Scientist: The target is a bacterial toxin YdaT domain-containing protein: MQTLGFHDDSSGLSAPLRSNYQGVPRNNCKLNHIREAVKAWNRATPGSAQLHISQLVAKEWIARGGRGLLLAGSEHNTKQNFFRMINDPGPKNDKNLLQLIPVIIDVMARDNEQVARRFGLISGKTKAELIAEAMKECAEAKQAVLLNVPEHQKLKEVSEGIASLFRLIPEQTGTLMTIVTSMLGAV

The starting minibinder is: GKSDKKAKKALKKLFMALLDALEEEVEDIDNKEIRKKLKKMLKKAKKGIDKMFDDDGFDDFDDDDDDDDIDNFLLYFFDFFDDFLSVLAQ

Co-folded model of the target and the binder:
């Protein structure tokens, strides 16, 4: 049983984040989003998914000259250290995960493009295009409700309006999908 | 009906979660004037939604037209986003 924290305050890098995180920093939105994307990537990966994913991320991190983060040891330890960053939010894990985000996106896109696209990590649409699309879809949804179009069309337009807003906040997709699923089950 | 109560509760949860998520996204906006305006709009929207659902005592008083309540809520929701997205697009 490996009981050690690995004394792995691997981070001479903790200094930039020494400010007390008692508020909600903006990076938490990005971290929640990447955490949910990695969890979806794990679910979509057959076999020893955590070993596969953690090895891909660690190999690319090291190839880019990355240091620390406890990703250079055994496959088992690398898996545990990487997925601790994913599963256990906290100031140290958040700081470490932020450094890995570009690596995670690139590796995920190569390994499972569909998951990376689903989470908006690689997209053919700019932020401006997503906003313009949301403006259009929300206006159509509003019109469908206001004009009381047939119910199946109203549901379609309302759903499309809501979905367009989800695409503006990809970091919260997992939470919002849970709520949407609950709404559909209520009907 | 009773499934309409569940739908109204789920809708409230969805919209509040969406507004909370947008509050986090708005913090990343560099333009201070736009950021402050969007934050104020989000706060006002959350307040308005709470008010609509705080009057929930109406649920059992012969409200056979719960569909009107849901439609009114959806209109409020999409009206808010018409304005919000217009500011965000600046």
């Amino acid at each position: 049983m490996q009981t050690l924290g690995f004394h792995d305050d691997s981070s001479g890098l903790s200094a930039p984040l020494r400010s007390n995180y008692q508020g909600v920093p903006r990076n938490n939105c990005k971290l929640n989003h990447i955490r949910e994307a990695v969890k979806a990537w794990n679910r979509a990966t057959p076999g020893s998914a955590q070993l596969h994913i953690s090895q891909l991320v660690a190999k690319e991190w090291i190839a880019r000259g990355g240091r620390g983060l406890l990703l250079a040891g055994s496959e088992h330890n690398t898996k545990q250290n990487f997925f601790r960053m994913i599963n256990d939010p906290g100031p140290k894990n958040d700081k470490n995960l932020l450094q890995l985000i570009p690596v995670i996106i690139d590796v995920m896109a190569r390994d499972n493009e569909q998951v990376a696209r689903r989470f908006g990590l690689i997209s053919g649409k700019t932020k401006a295009e997503l906003i313009a699309e949301a403006m259009k879809e929300c206006a159509e949804a509003k019109q469908a409700v206001l004009l009381n179009v047939p119910e199946h069309q109203k549901l379609k337009e309302v759903s499309e309006g809501i979905a367009s807003l989800f695409r503006l906040i990809p970091e919260q997709t997992g939470t919002l999908m849970t709520i949407v699923t609950s709404m559909l089950g209520a009907v | 009906g009773k499934s309409d109560k569940k739908a109204k509760k789920a809708l409230k949860k969805l919209f509040m979660a969406l507004l909370d998520a947008l509050e986090e996204e708005v913090e990343d906006i560099d333009n201070k004037e736009i950021r402050k305006k969007l934050k104020k709009m989000l706060k006002k929207a959350k307040k308005g939604i709470d008010k609509m659902f705080d009057d929930d005592g109406f649920d059992d008083f012969d409200d056979d037209d719960d569909d009107d309540d849901i439609d009114n809520f959806l209109l409020y929701f999409f009206d808010f986003f018409d304005d919000f997205l217009s500011v965000l697009a600046q």

Colleague: All structures and outcomes here are computed predictions, not assay measurements.

Scientist: Will changing the binder's lysine 13 to tryptophan, glutamate 25 to lysine and alanine 89 to phenylalanine strengthen binding?

Colleague: No, predicted binding weakens. Trp13 packs against target Ile179, Phe89 against target Ile131, Ala132 and Met135, and Lys25 removes a like charge near target Glu171. These apparent gains leave the result unexplained.

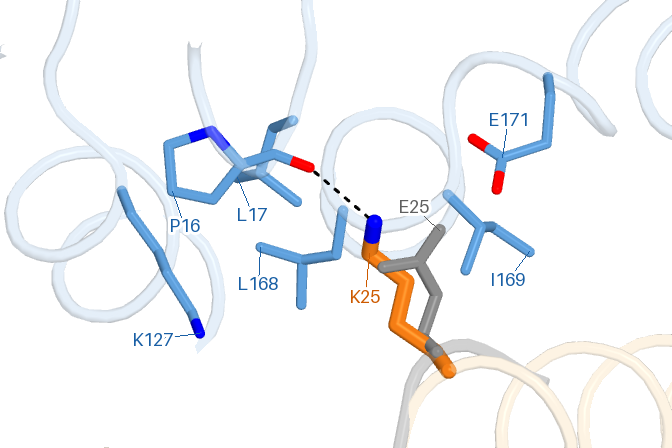
Glutamate 25 to lysine near target Ile169 and Glu171, with the old side chain gray, the new orange and the target blue. The close-ups each come from a single predicted structure, whose polar contacts are dashed; a bond that most other predictions lack is treated as absent in the text.

Scientist: Is binding better or worse with lysine 6 to aspartate, leucine 75 to isoleucine, aspartate 79 to tyrosine and alanine 89 to threonine?

Colleague: Worse, by prediction. Position 6 lets go of target Ala186, and neutral Tyr79 forfeits the salt bridge to target Lys142. Either could matter; the other changes preserve their contacts.

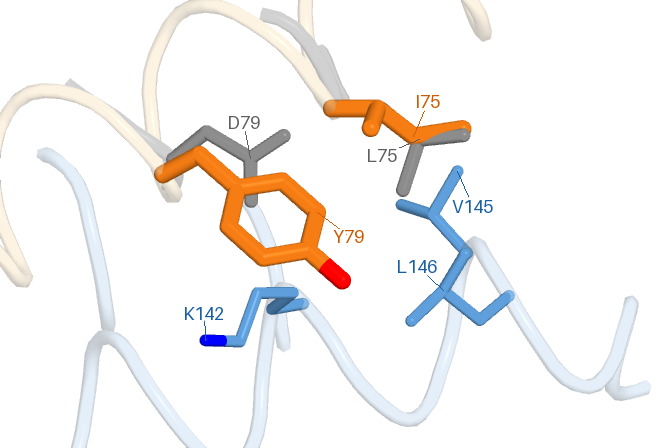
Leucine 75 to isoleucine and aspartate 79 to tyrosine, near target Lys142, Val145 and Leu146.

Scientist: With leucine 11 to lysine, leucine 85 to glycine and serine 86 to leucine, does it bind less well than the parent, our best so far?

Colleague: Yes, far less well, with no reliable pose predicted. The parent's Leu11 covers target Met183, and Leu85 covers target Ala134, Met135 and Leu165. A charge and a missing side chain probably suit these oily patches poorly.

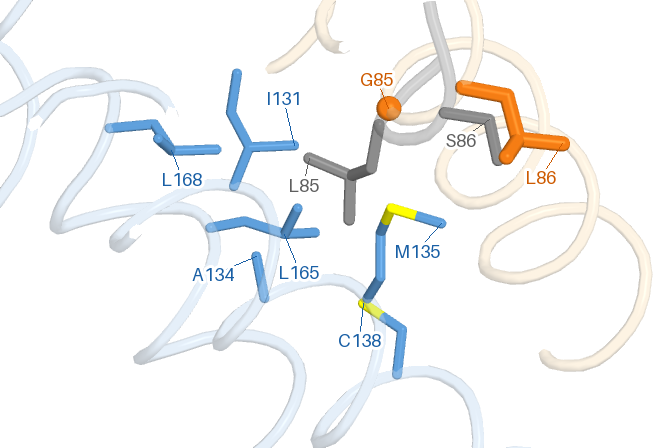
Leucine 85 to glycine and serine 86 to leucine, near target Ala134, Met135 and Leu165.

Scientist: Stronger or weaker with glutamate 24 to glutamine, leucine 74 to methionine, aspartate 79 to asparagine and leucine 88 to valine?

Colleague: Weaker, as modelled. Gln24 gains a hydrogen bond to target Gln172, but Met74 loses target Val145, and Asn79 trades the salt bridge to target Lys142 for a hydrogen bond.

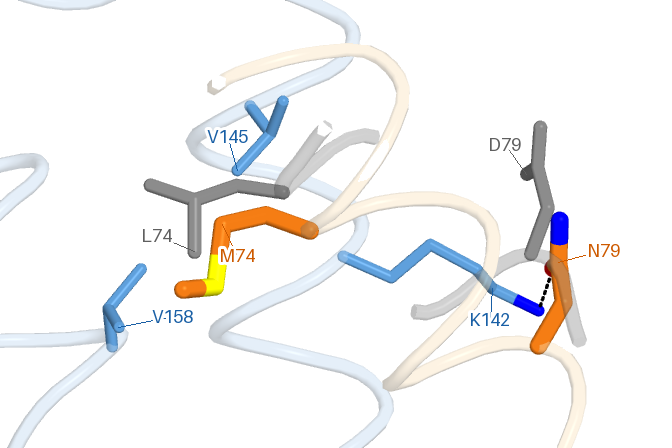
Leucine 74 to methionine and aspartate 79 to asparagine, near target Lys142, Val145 and Val158.

Scientist: Does it bind better with glutamate 24 to phenylalanine, glutamate 27 to aspartate, leucine 85 to phenylalanine and alanine 89 to arginine?

Colleague: No, the prediction is worse. Phe85 additionally reaches target Ile131, but the binder shifts, positions 24 and 27 leave target Arg26, and Ala10 leaves target Met183.

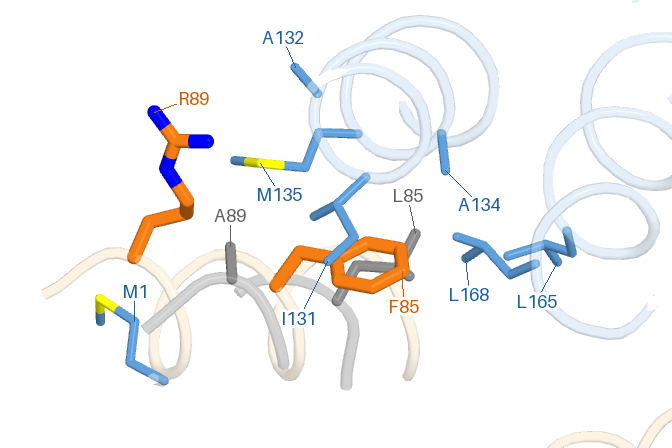
Leucine 85 to phenylalanine and alanine 89 to arginine, near target Ile131 and Met135.

Scientist: Will alanine 10 to leucine, leucine 18 to isoleucine, glutamate 25 to lysine and phenylalanine 81 to methionine tighten binding?

Colleague: Yes, predicted binding tightens, making this the parent. Lys25 turns repulsion into a salt bridge with target Glu171. Leu10 adds target Ser182 and flexible Met81 adds target Cys138, though Ile18 loses target Ile169. No change earns the credit alone.

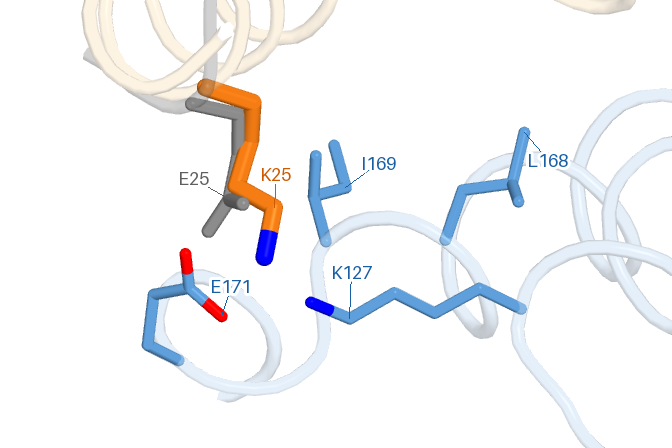
Glutamate 25 to lysine, beside target Ile169 and Glu171.

Scientist: Better or worse with leucine 10 to asparagine, leucine 14 to methionine, alanine 21 to isoleucine and leucine 75 to arginine?

Colleague: Much worse; the prediction finds no convincing pose. The parent's Leu14 nestles among target Ile162, Phe166, Ile179, Val180 and Met183, and Leu75 against target Val145 and Leu146. Reshaping one and charging the other may spoil that hydrophobic fit.

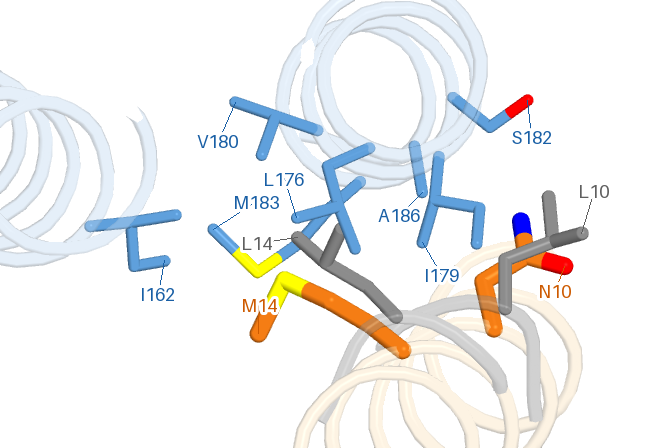
Leucine 14 to methionine and leucine 10 to asparagine, near target Ile162, Ile179 and Met183.

Scientist: Do leucine 11 to glutamine, leucine 74 to alanine, phenylalanine 78 to leucine and aspartate 79 to glutamate weaken binding?

Colleague: Yes, greatly, as computed. Glu79 keeps its salt bridge, but Gln11 only grazes target Met183, Ala74 loses target Val145, and Leu78 loses target Val158 and Gly161. Thinner hydrophobic packing is the likely cost.

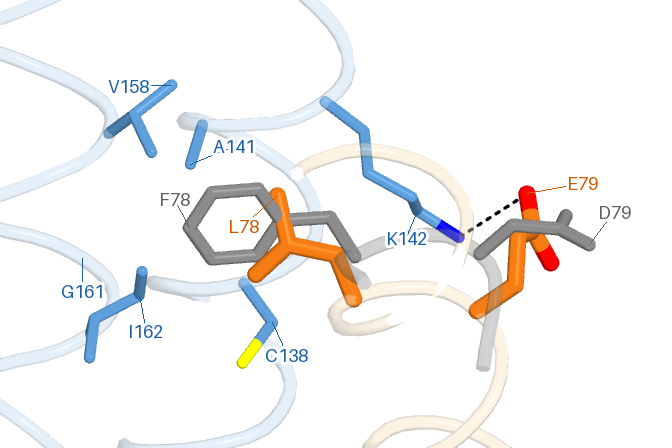
Phenylalanine 78 to leucine and aspartate 79 to glutamate, near target Lys142, Val158 and Gly161.

Scientist: Stronger or weaker with leucine 14 to lysine, aspartate 71 to tyrosine, leucine 75 to phenylalanine and phenylalanine 78 to valine?

Colleague: Far weaker by prediction, with no dependable pose. Lys14 would bury a charge, Tyr71 cannot keep the salt bridge to target Lys154, and Val78 probably underfills the space between target Cys138 and Val158.

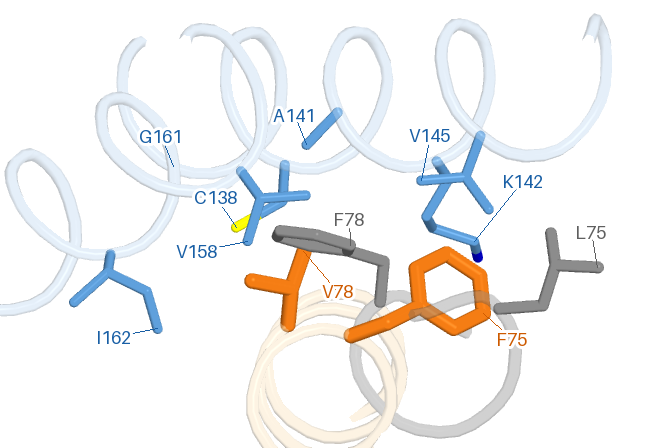
Phenylalanine 78 to valine and leucine 75 to phenylalanine, near target Cys138, Val145 and Val158.

Scientist: Does it bind better with leucine 10 to alanine, lysine 25 to glutamate, aspartate 68 to glutamate and aspartate 82 to glutamate?

Colleague: No, predictions are about level, so the parent stays. Ala10 loses target Ser182 and Glu25 again faces target Glu171's like charge, while Glu82 adds target Ala139, perhaps compensating. Position 68 stays clear of the target.

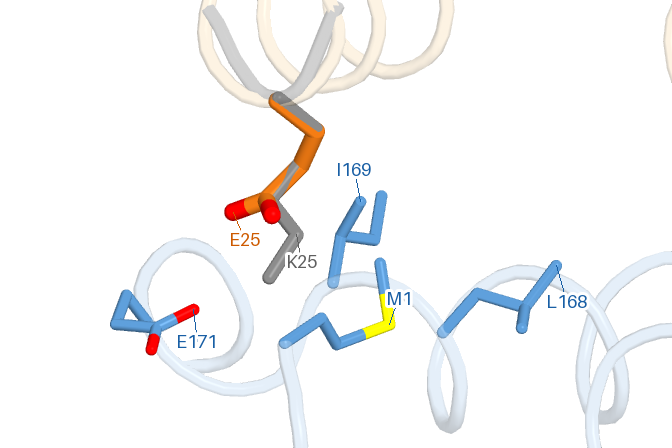
Lysine 25 to glutamate, beside target Ile169 and Glu171.

Scientist: Will isoleucine 18 to valine, lysine 25 to glutamine, phenylalanine 77 to aspartate and phenylalanine 78 to tyrosine strengthen binding?

Colleague: No, predicted binding falls sharply, leaving no trustworthy pose. The parent's Ile18 and Phe77 both cover target Leu165. Shrinking one, charging the other and adding a hydroxyl at 78 plausibly disrupts the nonpolar interface.

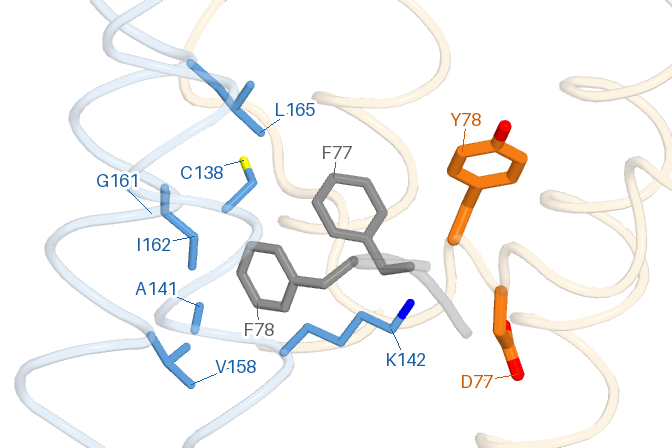
Phenylalanine 78 to tyrosine and phenylalanine 77 to aspartate, overlaid on the parent's pose near target Cys138 and Leu165.

Scientist: Better or worse with alanine 7 to isoleucine, alanine 17 to glycine and aspartate 82 to glutamate?

Colleague: Better, by prediction, and this becomes the parent. The longer Glu82 reaches target Ala139 while still pairing with target Lys142. Ile7 newly brushes target Met183, Ala186 and Val187. Gly17 only skims target Leu176, and Ile18 regains target Ile169.

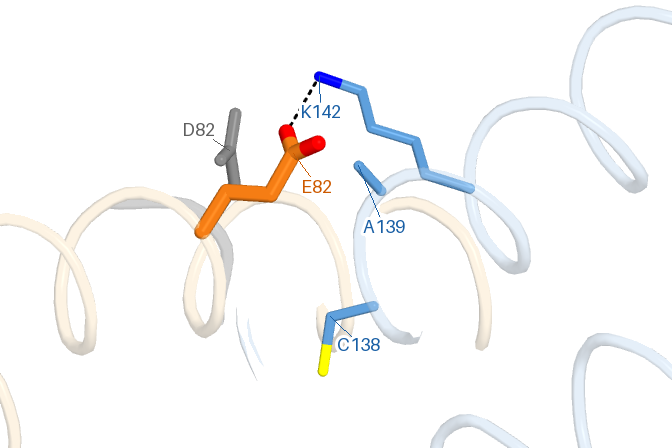
Aspartate 82 to glutamate, near target Ala139 and Lys142.

Scientist: Does it bind less well with alanine 21 to methionine, aspartate 71 to lysine, leucine 75 to tyrosine and glutamate 82 to phenylalanine?

Colleague: Yes, far less well, as modelled. Met21 adds target Thr175 and Leu176, but salt bridges to target Lys154 and Lys142 vanish at 71 and 82, and Leu11 leaves target Met183. Extra bulk apparently cannot compensate.

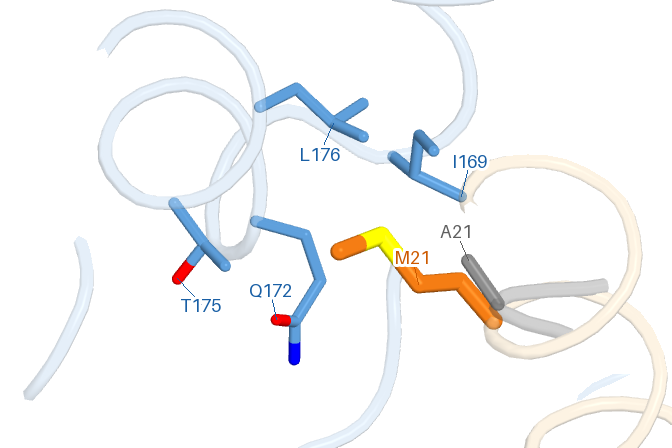
Alanine 21 to methionine near target Gln172, Thr175 and Leu176, with the parent overlaid on the new pose.

Scientist: Stronger or weaker with isoleucine 7 to alanine, aspartate 56 to isoleucine and aspartate 59 to alanine?

Colleague: Neither; predicted binding is equivalent. Loop positions 56 and 59 have no lasting target contact either way. Ala7 gives up only light touches, suggesting Ile7 contributes little.

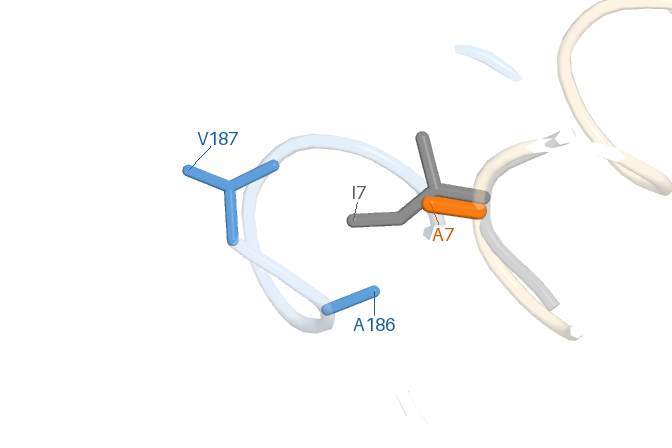
Isoleucine 7 to alanine, near target Ala186 and Val187.

Scientist: Does it bind better with isoleucine 7 to phenylalanine, leucine 10 to alanine and tyrosine 76 to phenylalanine?

Colleague: No, about the same is expected. Phe7 settles against target Met183 and Val187, while Ala10 loses target Ile179 and Ser182, possibly an even trade. Position 76 stays off the interface.

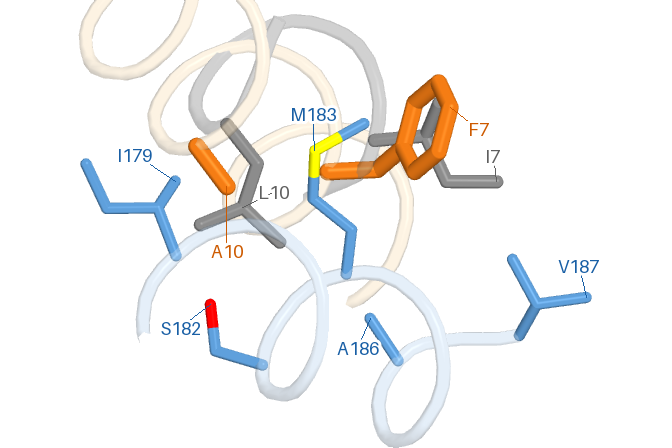
Leucine 10 to alanine and isoleucine 7 to phenylalanine, near target Ser182, Met183 and Val187.

Scientist: Will leucine 11 to methionine, phenylalanine 77 to histidine, methionine 81 to threonine and leucine 85 to phenylalanine tighten binding?

Colleague: No, the prediction is much weaker, without a credible pose. The parent's Phe77 and Met81 share target Leu165, which smaller, more polar replacements probably cover badly.

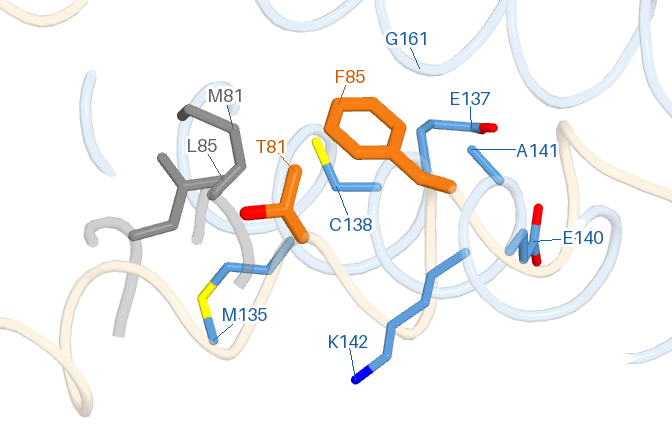
Leucine 85 to phenylalanine and methionine 81 to threonine, overlaid on the parent's pose near target Met135 and Cys138.

Scientist: Better or worse with isoleucine 18 to valine, phenylalanine 78 to isoleucine and alanine 89 to valine?

Colleague: Much worse, as computed. Val18 loses target Leu165 and Ile169, and Ile78 loses target Gly161, while Val89 adds nothing. New contacts elsewhere seemingly cannot offset the smaller side chains.

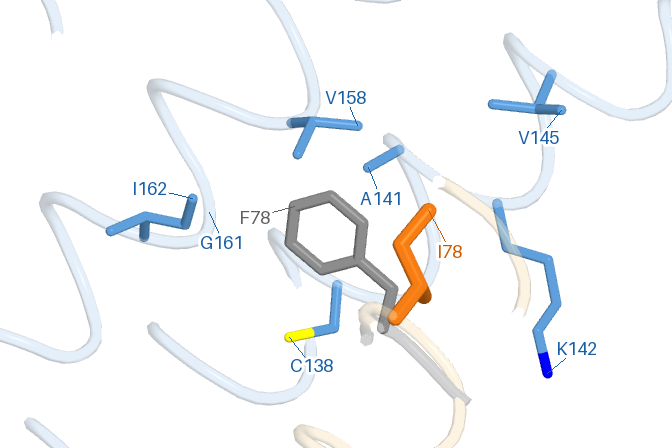
Phenylalanine 78 to isoleucine, near target Cys138, Val158 and Gly161.

Scientist: Do glutamate 24 to valine, aspartate 79 to asparagine, leucine 85 to arginine and serine 86 to methionine weaken binding?

Colleague: Yes, severely; no clear pose is predicted. Val24 cannot keep the hydrogen bond to target Gln172, Asn79 drops the charge facing target Lys142, and Arg85 would put one against hydrophobic target Ala134 and Met135.

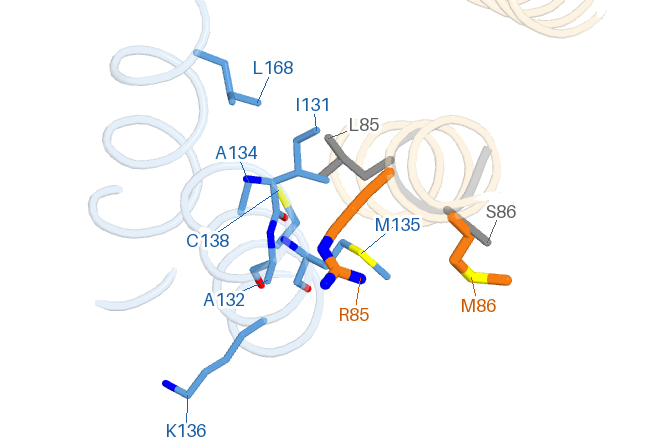
Leucine 85 to arginine and serine 86 to methionine, overlaid on the parent's pose near target Ala134 and Met135.

Scientist: Which design comes out best?

Colleague: The parent from step twelve, with Ile7, Leu10, Gly17, Ile18, Lys25, Met81 and Glu82, is predicted to outbind the start: GKSDKKIKKLLKKLFMGILDALEEKVEDIDNKEIRKKLKKMLKKAKKGIDKMFDDDGFDDFDDDDDDDDIDNFLLYFFDFMEDFLSVLAQ

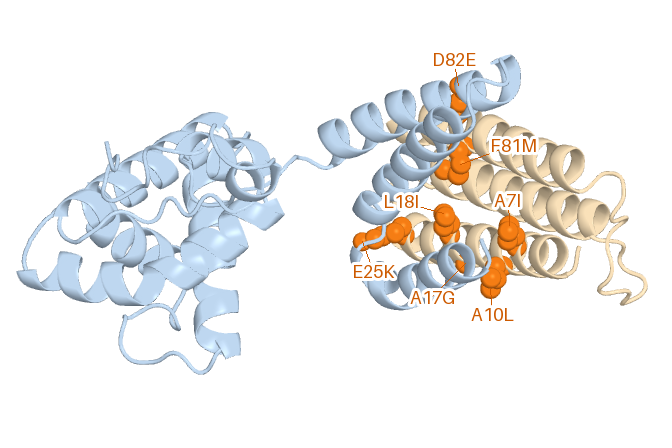
The final complex, target pale blue and binder pale orange, with side chains that differ from the start as orange spheres.

Scientist: So what does this target want?

Colleague: The predictions favor two hydrophobic helical faces. On the binder's first helix, Leu11, Leu14 and Ile18 cover target Met183, Phe166 and Leu165. On its third, Phe78 spans target Cys138 to Gly161, supported by nonpolar Leu74, Leu75, Phe77, Met81 and Leu85. Acids at 71, 79 and 82 meet target Lys154 and Lys142, while Lys25 complements target Glu171, though it seems dispensable. Positions 7 and 10 tolerate different nonpolar sizes.

Because changes come in groups, individual roles remain inferences. Still, the predictions favor keeping those acids, and avoiding smaller side chains at 78 or polar and charged ones in the hydrophobic patches.